# Editing a nanobody against MhqR

Our target was the HTH-type transcriptional regulator MhqR from Planctomyces sp. SH-PL14.

Target sequence: MDAHCEKIGTSPARARLMSLLHCGGSQRMTCIAEALGVSPRNVTALVDGLETDGFAEREPHPVDRRATMVRLTPAGLKWAKQNLCPLFEQYSAAFTKLPKADRVELARLLSAVRETLQAHASCGGDKG

Starting nanobody, numbered sequentially along the chain: EVQLVESGGGLVQAGGSLRLSCVASGIPVEYHALAWYRQPPGNERDWVATIRRKTLVYADSVKGRFTVSRDNAKNTLYLQMNSLEPEDTATYYCWDQKNKIWGQGTLVTVSS

Predicted complex (target, then binder):
Amino acid sequence: MDAHCEKIGTSPARARLMSLLHCGGSQRMTCIAEALGVSPRNVTALVDGLETDGFAEREPHPVDRRATMVRLTPAGLKWAKQNLCPLFEQYSAAFTKLPKADRVELARLLSAVRETLQAHASCGGDKG
Amino acid sequence: EVQLVESGGGLVQAGGSLRLSCVASGIPVEYHALAWYRQPPGNERDWVATIRRKTLVYADSVKGRFTVSRDNAKNTLYLQMNSLEPEDTATYYCWDQKNKIWGQGTLVTVSS
């Protein structure tokens, strides 16, 4: 991870945040701090940098107006997929041995499992 | 006052090319994250591409066919669209991430 981050011109902390948002979708600022194990001020700085680069944006929570949500923009999602997925490269290599229909179905099932696991987290993402 | 003004849209046959322009006022295009979006008739706006400094990111549906560039002296963002398909028919919008400002849009129609 660290050597890959240096090659693509990012930091481990920024990469961890982008991966969290890529996998978990929209997240509360406080949940991000907990998940990354960093101070709220450190989360703010990371999110500001991502917003400046066009990769993330803040949104008000749809129910709790005092809560701030963070999500990746489409550009941020695409960049994260291209640059932060050594695991996806491993899956891609194994994937090529499957018929196309099975590859599509496997991707759908893995996404559904990830959503279910995130719904059970104490600071889980937006269920809406 | 920040403004974005798109131009260059029109009617083109499938397989053809068009170049869209987005002229910015009140911001330097070199230092902002700028994006192209498109809204097909009756649909939501879809992201096309984003440029920030040296970083370019494209949607899969346009990668290899569309190219974003900018001219800092003219304060203008461009979208070169090649190998156009009828599915590319949409109103194309320029977006400034920092100020959350849209342009007025320019219509591209690709006939079969």

Every structure and outcome here was predicted by computation, and none was measured in an experiment.

## 1. T55→V, Q97→T and K100→R

The first variant carried T55→V in the nanobody's CDR2 with Q97→T and K100→R in CDR3, and predicted affinity decreased against our reference, the starting design. Threonine still lay against target G54, as glutamine had, while the other edited residues stayed at the fringe of the interface. These contacts offered no clear explanation, and the reference stood.

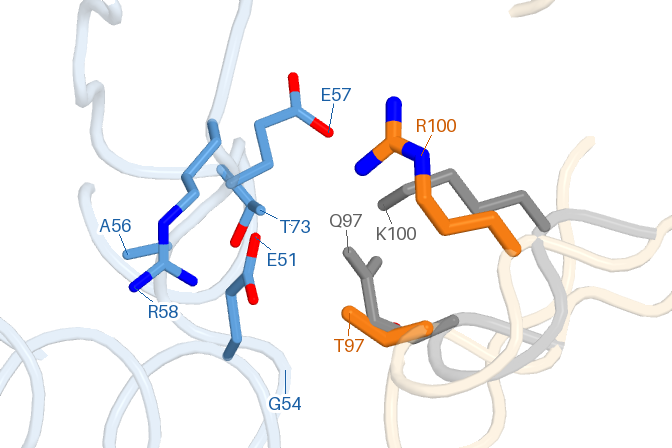
Q97→T and K100→R near target E51, G54 and E57, with old side chains gray, new ones orange and target residues blue. Throughout, dashed lines are the polar contacts of just the one model drawn; the text goes by what most predictions agree on, which may be fewer bonds.

## 2. R52→L, V57→I and K100→R

With R52→L, V57→I and K100→R, predicted affinity was lower. Binder R52, in CDR2, had formed a salt bridge with target D53 and a hydrogen bond to the backbone of target T52. Leucine could offer neither, although it still touched D53. Isoleucine exchanged target A75 for W79, and binder R100 gained a salt bridge to target E57. The lost polar contacts may have outweighed that gain.

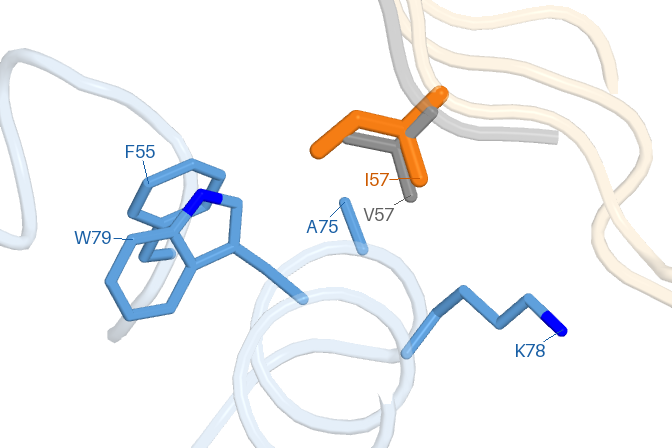
V57→I beside target F55, A75, K78 and W79.

## 3. T50→K, T55→K and Y58→F

The CDR2 edits T50→K, T55→K and Y58→F were predicted to diminish binding sharply, and the variant could not be placed reliably on the target. Binder T50 had rested against target A75, T55 had skimmed target F55 and W79, and Y58 had grazed target K78. Adding positive charges beside a largely nonpolar patch and a target lysine was a plausible problem.

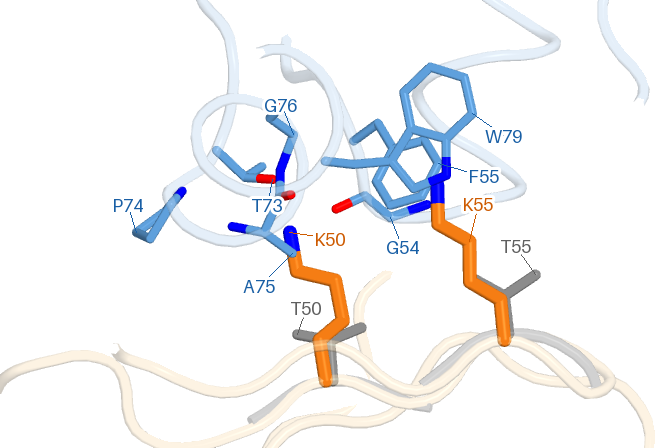
T50→K and T55→K laid onto the reference pose, near target F55, A75 and W79.

## 4. T50→F

On its own, T50→F left predicted affinity essentially unchanged. The larger ring kept threonine's contact with target A75 and also reached G54 and F55, but binder V57 lost its own contact with A75. Gain and loss may have cancelled, and the edit was not kept.

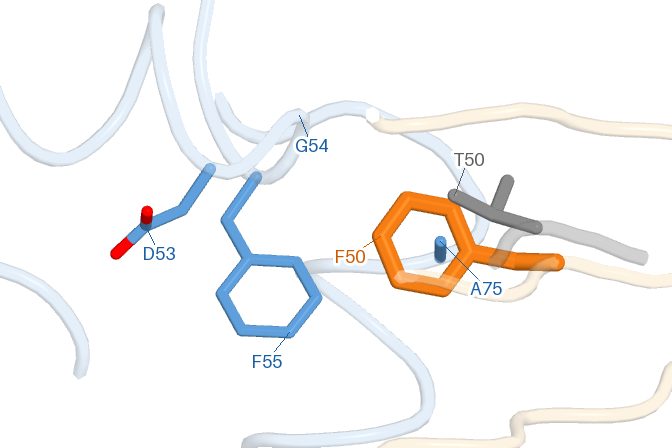
T50→F beside target D53, G54, F55 and A75.

## 5. R52→L

With R52→L alone, predicted affinity decreased steeply, and no dependable binding arrangement emerged. Here we could infer that the starting design relied on arginine's bonds to target T52 and D53. Variant 2 had carried the same edit at a smaller cost, so the surrounding residues appeared to matter too.

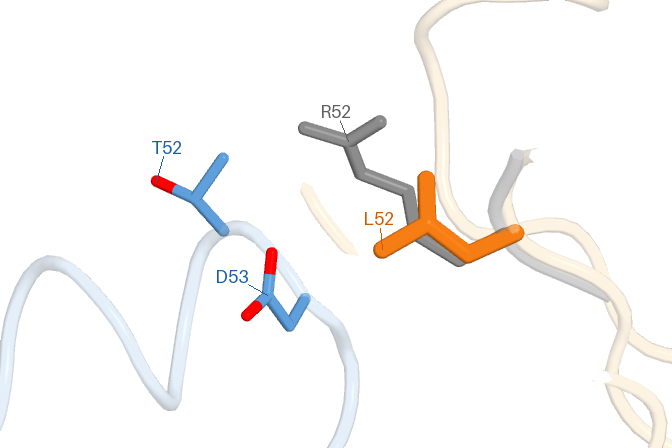
R52→L next to target T52 and D53.

## 6. R52→V, T55→S and V57→L

Combining R52→V, T55→S and V57→L gave about the same predicted affinity, so the reference stayed. Valine gave up arginine's polar bonds but lay against target D53 and F55, while binder R53 took over the salt bridge to D53. Serine remained peripheral, and leucine added target W79 to the contacts V57 had made. Those gains may have compensated for losing R52.

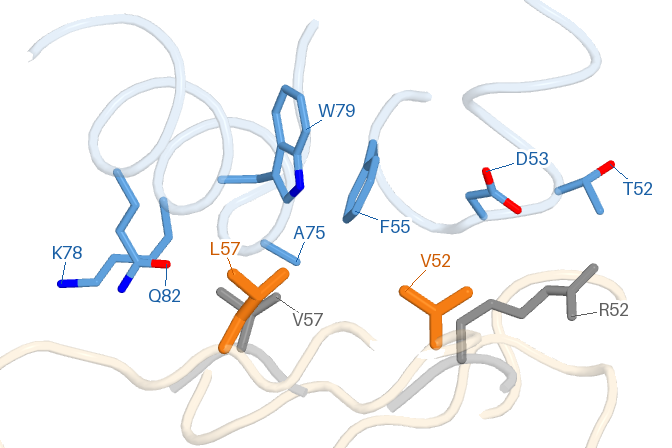
V57→L and R52→V with target D53, F55, K78 and W79.

## 7. Q97→S

The Q97→S variant was expected to be a weaker binder. Glutamine had fitted against G54 in a target loop, whereas serine only brushed G54 and E51. Glycine has no side chain to reach out with, so the binder probably needed a longer residue to close the gap.

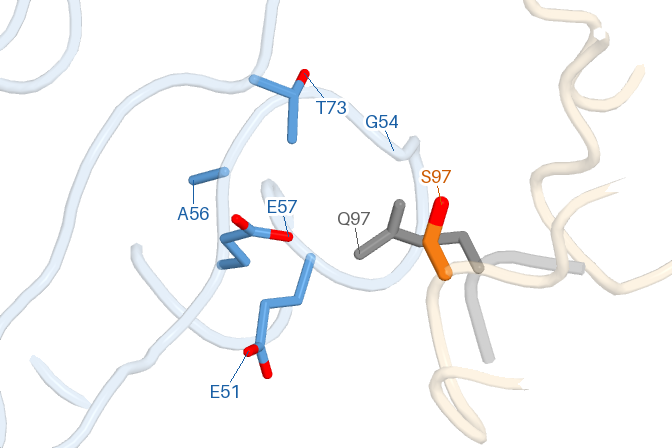
Q97→S near target E51, G54 and A56.

## 8. A33→Y, R52→Y and V57→I

Next came A33→Y in CDR1 with R52→Y and V57→I, and predicted affinity was far lower. No trustworthy complex was obtained. Binder A33 and R52 had both sat against target D53, so the bulky tyrosines may have crowded that spot while removing its salt bridge. Isoleucine's share could not be separated.

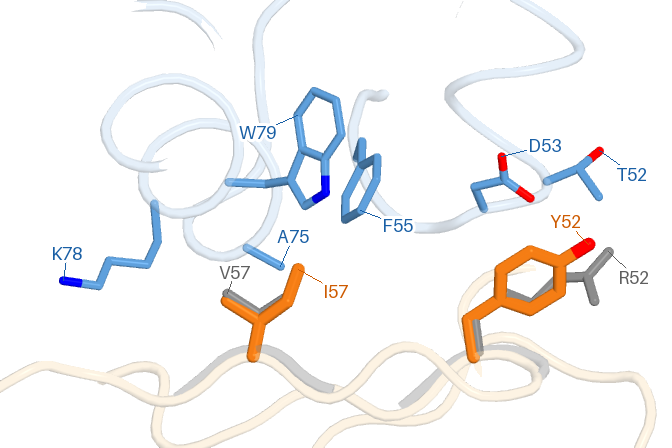
V57→I and R52→Y laid onto the reference pose, near target D53, F55 and W79.

## 9. R52→Y, Q97→L and K100→R

Together, R52→Y, Q97→L and K100→R were predicted to diminish binding greatly, leaving the nanobody's placement uncertain. Tyrosine lacked the charge that had paired with target D53, and leucine removed a polar amide beside target G54. Either could have contributed, as could the arginine at the interface edge.

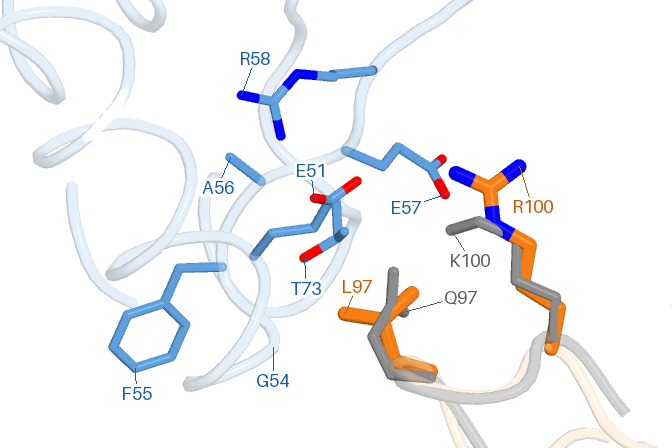
Q97→L and K100→R near target E51, G54 and E57.

## 10. T50→E, V57→E and Y58→R

Predicted affinity decreased heavily with T50→E, V57→E and Y58→R, and the complex could not be modelled with confidence. Binder T50 and V57 had covered target A75, with V57 also against F55. Burying carboxylates there would probably be costly, and the new arginine may have repelled target K78.

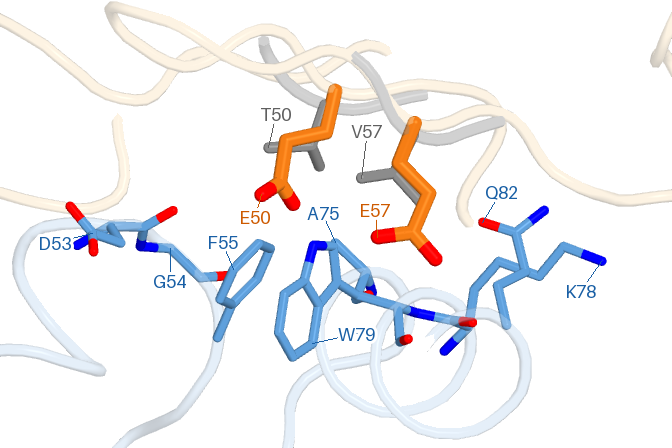
V57→E and T50→E laid onto the reference pose, near target F55, A75 and K78.

## 11. Y58→E

With Y58→E, predicted affinity increased, and this variant became the reference. Glutamate, like tyrosine, made only glancing contact with target K78, and binder R52 actually lost its hydrogen bond to target T52. So the contacts at the edited site did not explain the gain. Longer-range attraction to the positively charged K78 was one reasonable inference.

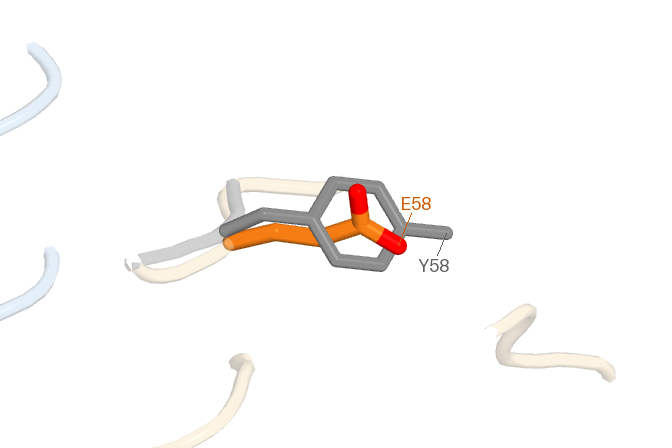
Y58→E, with no target residue close enough to be drawn.

## 12. A33→L, V57→N and K100→P

Adding A33→L, V57→N and K100→P made predicted affinity much lower, with no reliable placement. In the new reference, binder V57 lay against target F55, A75, K78 and W79, and K100 formed a salt bridge with target E51. Polar asparagine probably suited that greasy patch poorly, proline could not keep the bridge, and leucine may have crowded target D53.

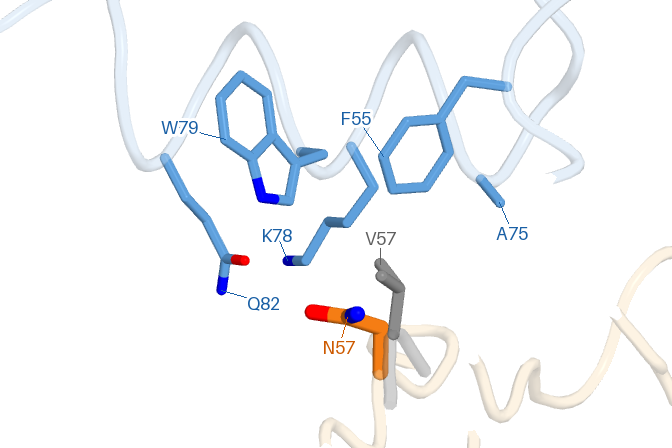
V57→N laid onto the reference pose, among target F55, A75, K78 and W79.

## 13. A33→N, T55→D and Q97→R

The variant with A33→N, T55→D and Q97→R was expected to be a far weaker binder, and its binding geometry was unresolved. In the reference, Q97 touched target G54 and hydrogen-bonded to the backbone of A56. Arginine may have disturbed that fit, but a larger residue beside target D53 or a charge near target F55 and W79 could also have been responsible.

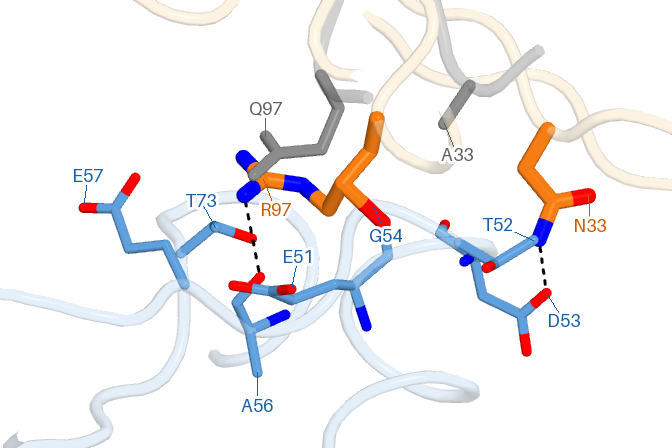
Q97→R and A33→N near target D53, G54 and A56.

## 14. K54→E, V57→L and Q97→H

The edits K54→E, V57→L and Q97→H were predicted to boost binding, and all entered the reference. Histidine preserved glutamine's contact with target G54 and its backbone hydrogen bond to A56, while also meeting target E51 and E57. Leucine covered the same patch as valine, and binder position 54 made no lasting contact before or after.

Elsewhere, binder R52 regained its hydrogen bond to target T52, and binder E58 made a backbone hydrogen bond to target K78. A snugger overall fit seemed likely, though no single edit could take the credit.

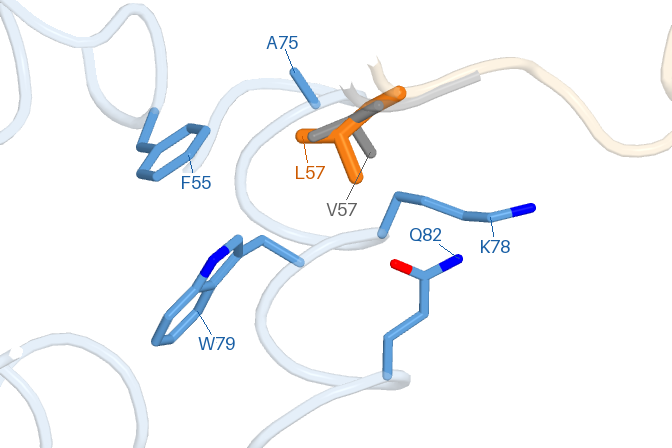
V57→L among target F55, A75, K78 and W79.

## 15. T50→F, R52→L and E58→D

With T50→F, R52→L and E58→D, predicted affinity was higher, giving us a new reference. Phenylalanine extended the contact from target A75 to G54 and F55. Aspartate kept the backbone hydrogen bond to target K78 and added a salt bridge, while leucine lost arginine's polar bonds but stayed against target D53. Binder A33 and K98 gained contact with target D53 and T52, respectively. Meanwhile L57 let go of target F55, and H97 of target E51 and A56.

Remember that, in the starting design, T50→F had been neutral and R52→L very costly. Broader packing and a firmer hold on K78 may have made the arginine dispensable here.

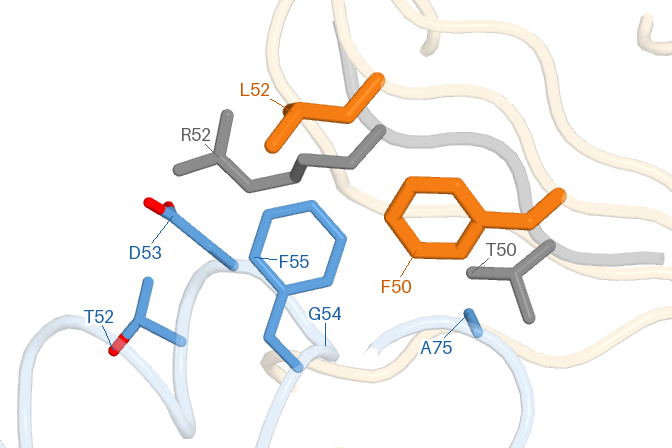
T50→F and R52→L beside target D53, G54, F55 and A75.

## 16. K100→Y

After K100→Y, predicted affinity decreased. Lysine's salt bridge with target E51 became a hydrogen bond from tyrosine, and binder K98 lost contact with target T52. A neutral partner apparently served this acidic residue less well than lysine had.

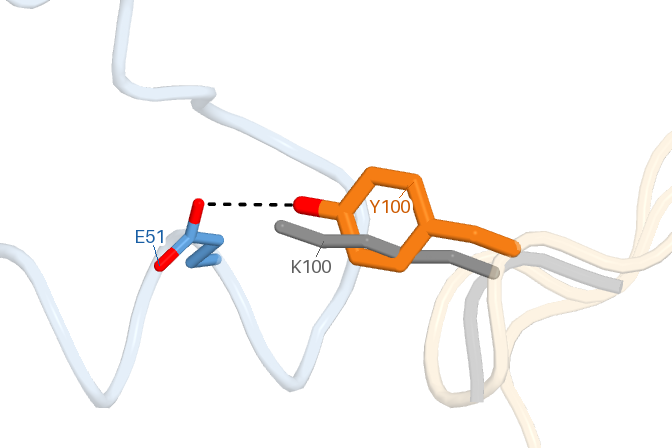
K100→Y next to target E51.

## 17. A33→G, F50→Y and D58→R

Predicted affinity was far lower with A33→G, F50→Y and D58→R. Glycine scarcely reached target D53. Tyrosine gained a hydrogen bond to the D53 backbone but lost target G54, and binder L57 recovered target F55. Arginine forfeited both the salt bridge and the backbone hydrogen bond to target K78. That charge reversal was a likely contributor, although it was not tested alone.

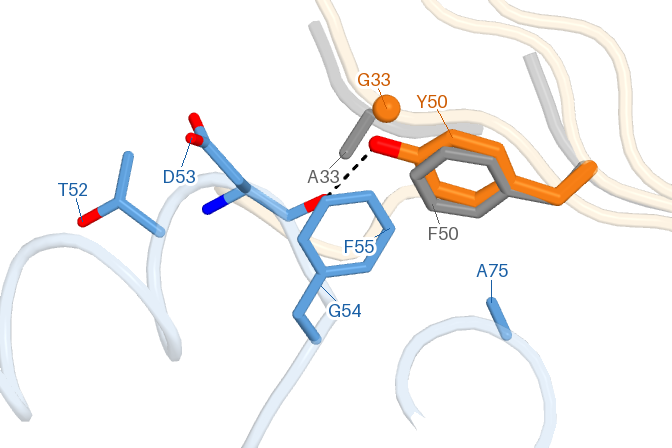
F50→Y and A33→G near target D53, G54, F55 and A75.

## 18. L57→V

The single edit L57→V was predicted to diminish binding. Both side chains touched target A75, K78 and W79, so the contact partners did not explain the difference. Leucine's extra reach probably filled the space more closely, which suggested that it had also helped in variant 14.

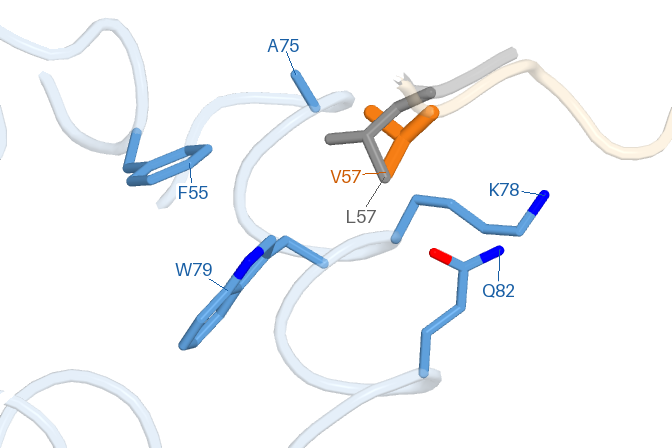
L57→V beside target A75, K78 and W79.

## 19. L57→K

With L57→K, the nanobody was expected to be a much weaker binder, and no convincing bound arrangement was found. Leucine had nestled against target A75, K78 and W79. Lysine would probably have had to bury its charge there, right beside the like charge of K78.

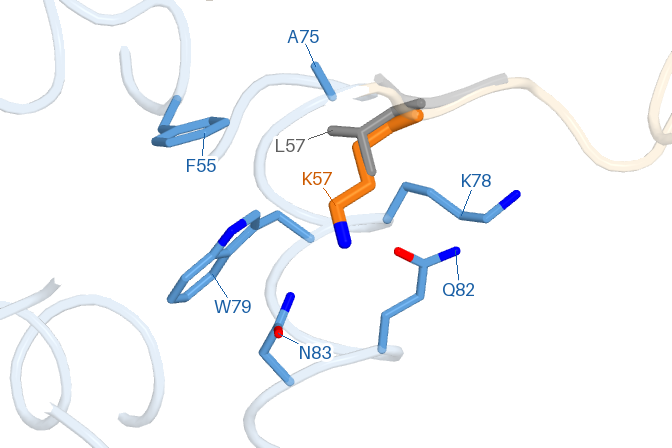
L57→K laid onto the reference pose, near target A75, K78 and W79.

## The final design and what the predictions favored

The best design overall was variant 15, which differed from the start by T50→F, R52→L, K54→E, V57→L, Y58→D and Q97→H. Its predicted affinity was far higher than the starting design's, and its interface was modelled with moderate confidence.

Final sequence: EVQLVESGGGLVQAGGSLRLSCVASGIPVEYHALAWYRQPPGNERDWVAFILRETLLDADSVKGRFTVSRDNAKNTLYLQMNSLEPEDTATYYCWDHKNKIWGQGTLVTVSS

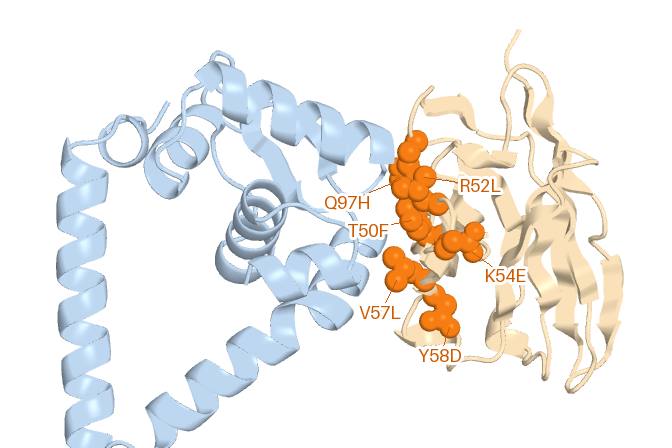
The whole final complex, with the target pale blue, the binder pale orange and side chains that differ from the start as orange spheres.

So what did this target want? The predictions favored nonpolar cover over its G54–F55 loop and the helical patch from P74 to W79, supplied by binder F50, L57 and the unedited framework residue W47. Leucine was preferred to valine at position 57, whereas phenylalanine at 50 featured in a gain only alongside other edits.

Around that core, they favored complementary charges: acidic binder residues at 58 and the unedited 60 for target K78, and lysine at 100 for target E51. A small alanine at binder position 33 sat against target D53, and histidine at 97 had the reach to meet target G54. Binder position 52 depended on context, giving up arginine without a net cost only when other edits came with it.

The predictions argued most directly against lysine at binder position 57, serine at 97, tyrosine at 100 and an uncompensated loss of R52. More tentatively, because these edits came in groups, they disfavored charge at 50, polar or acidic residues at 57, bulk at 33 and a positive residue at 58 facing target K78.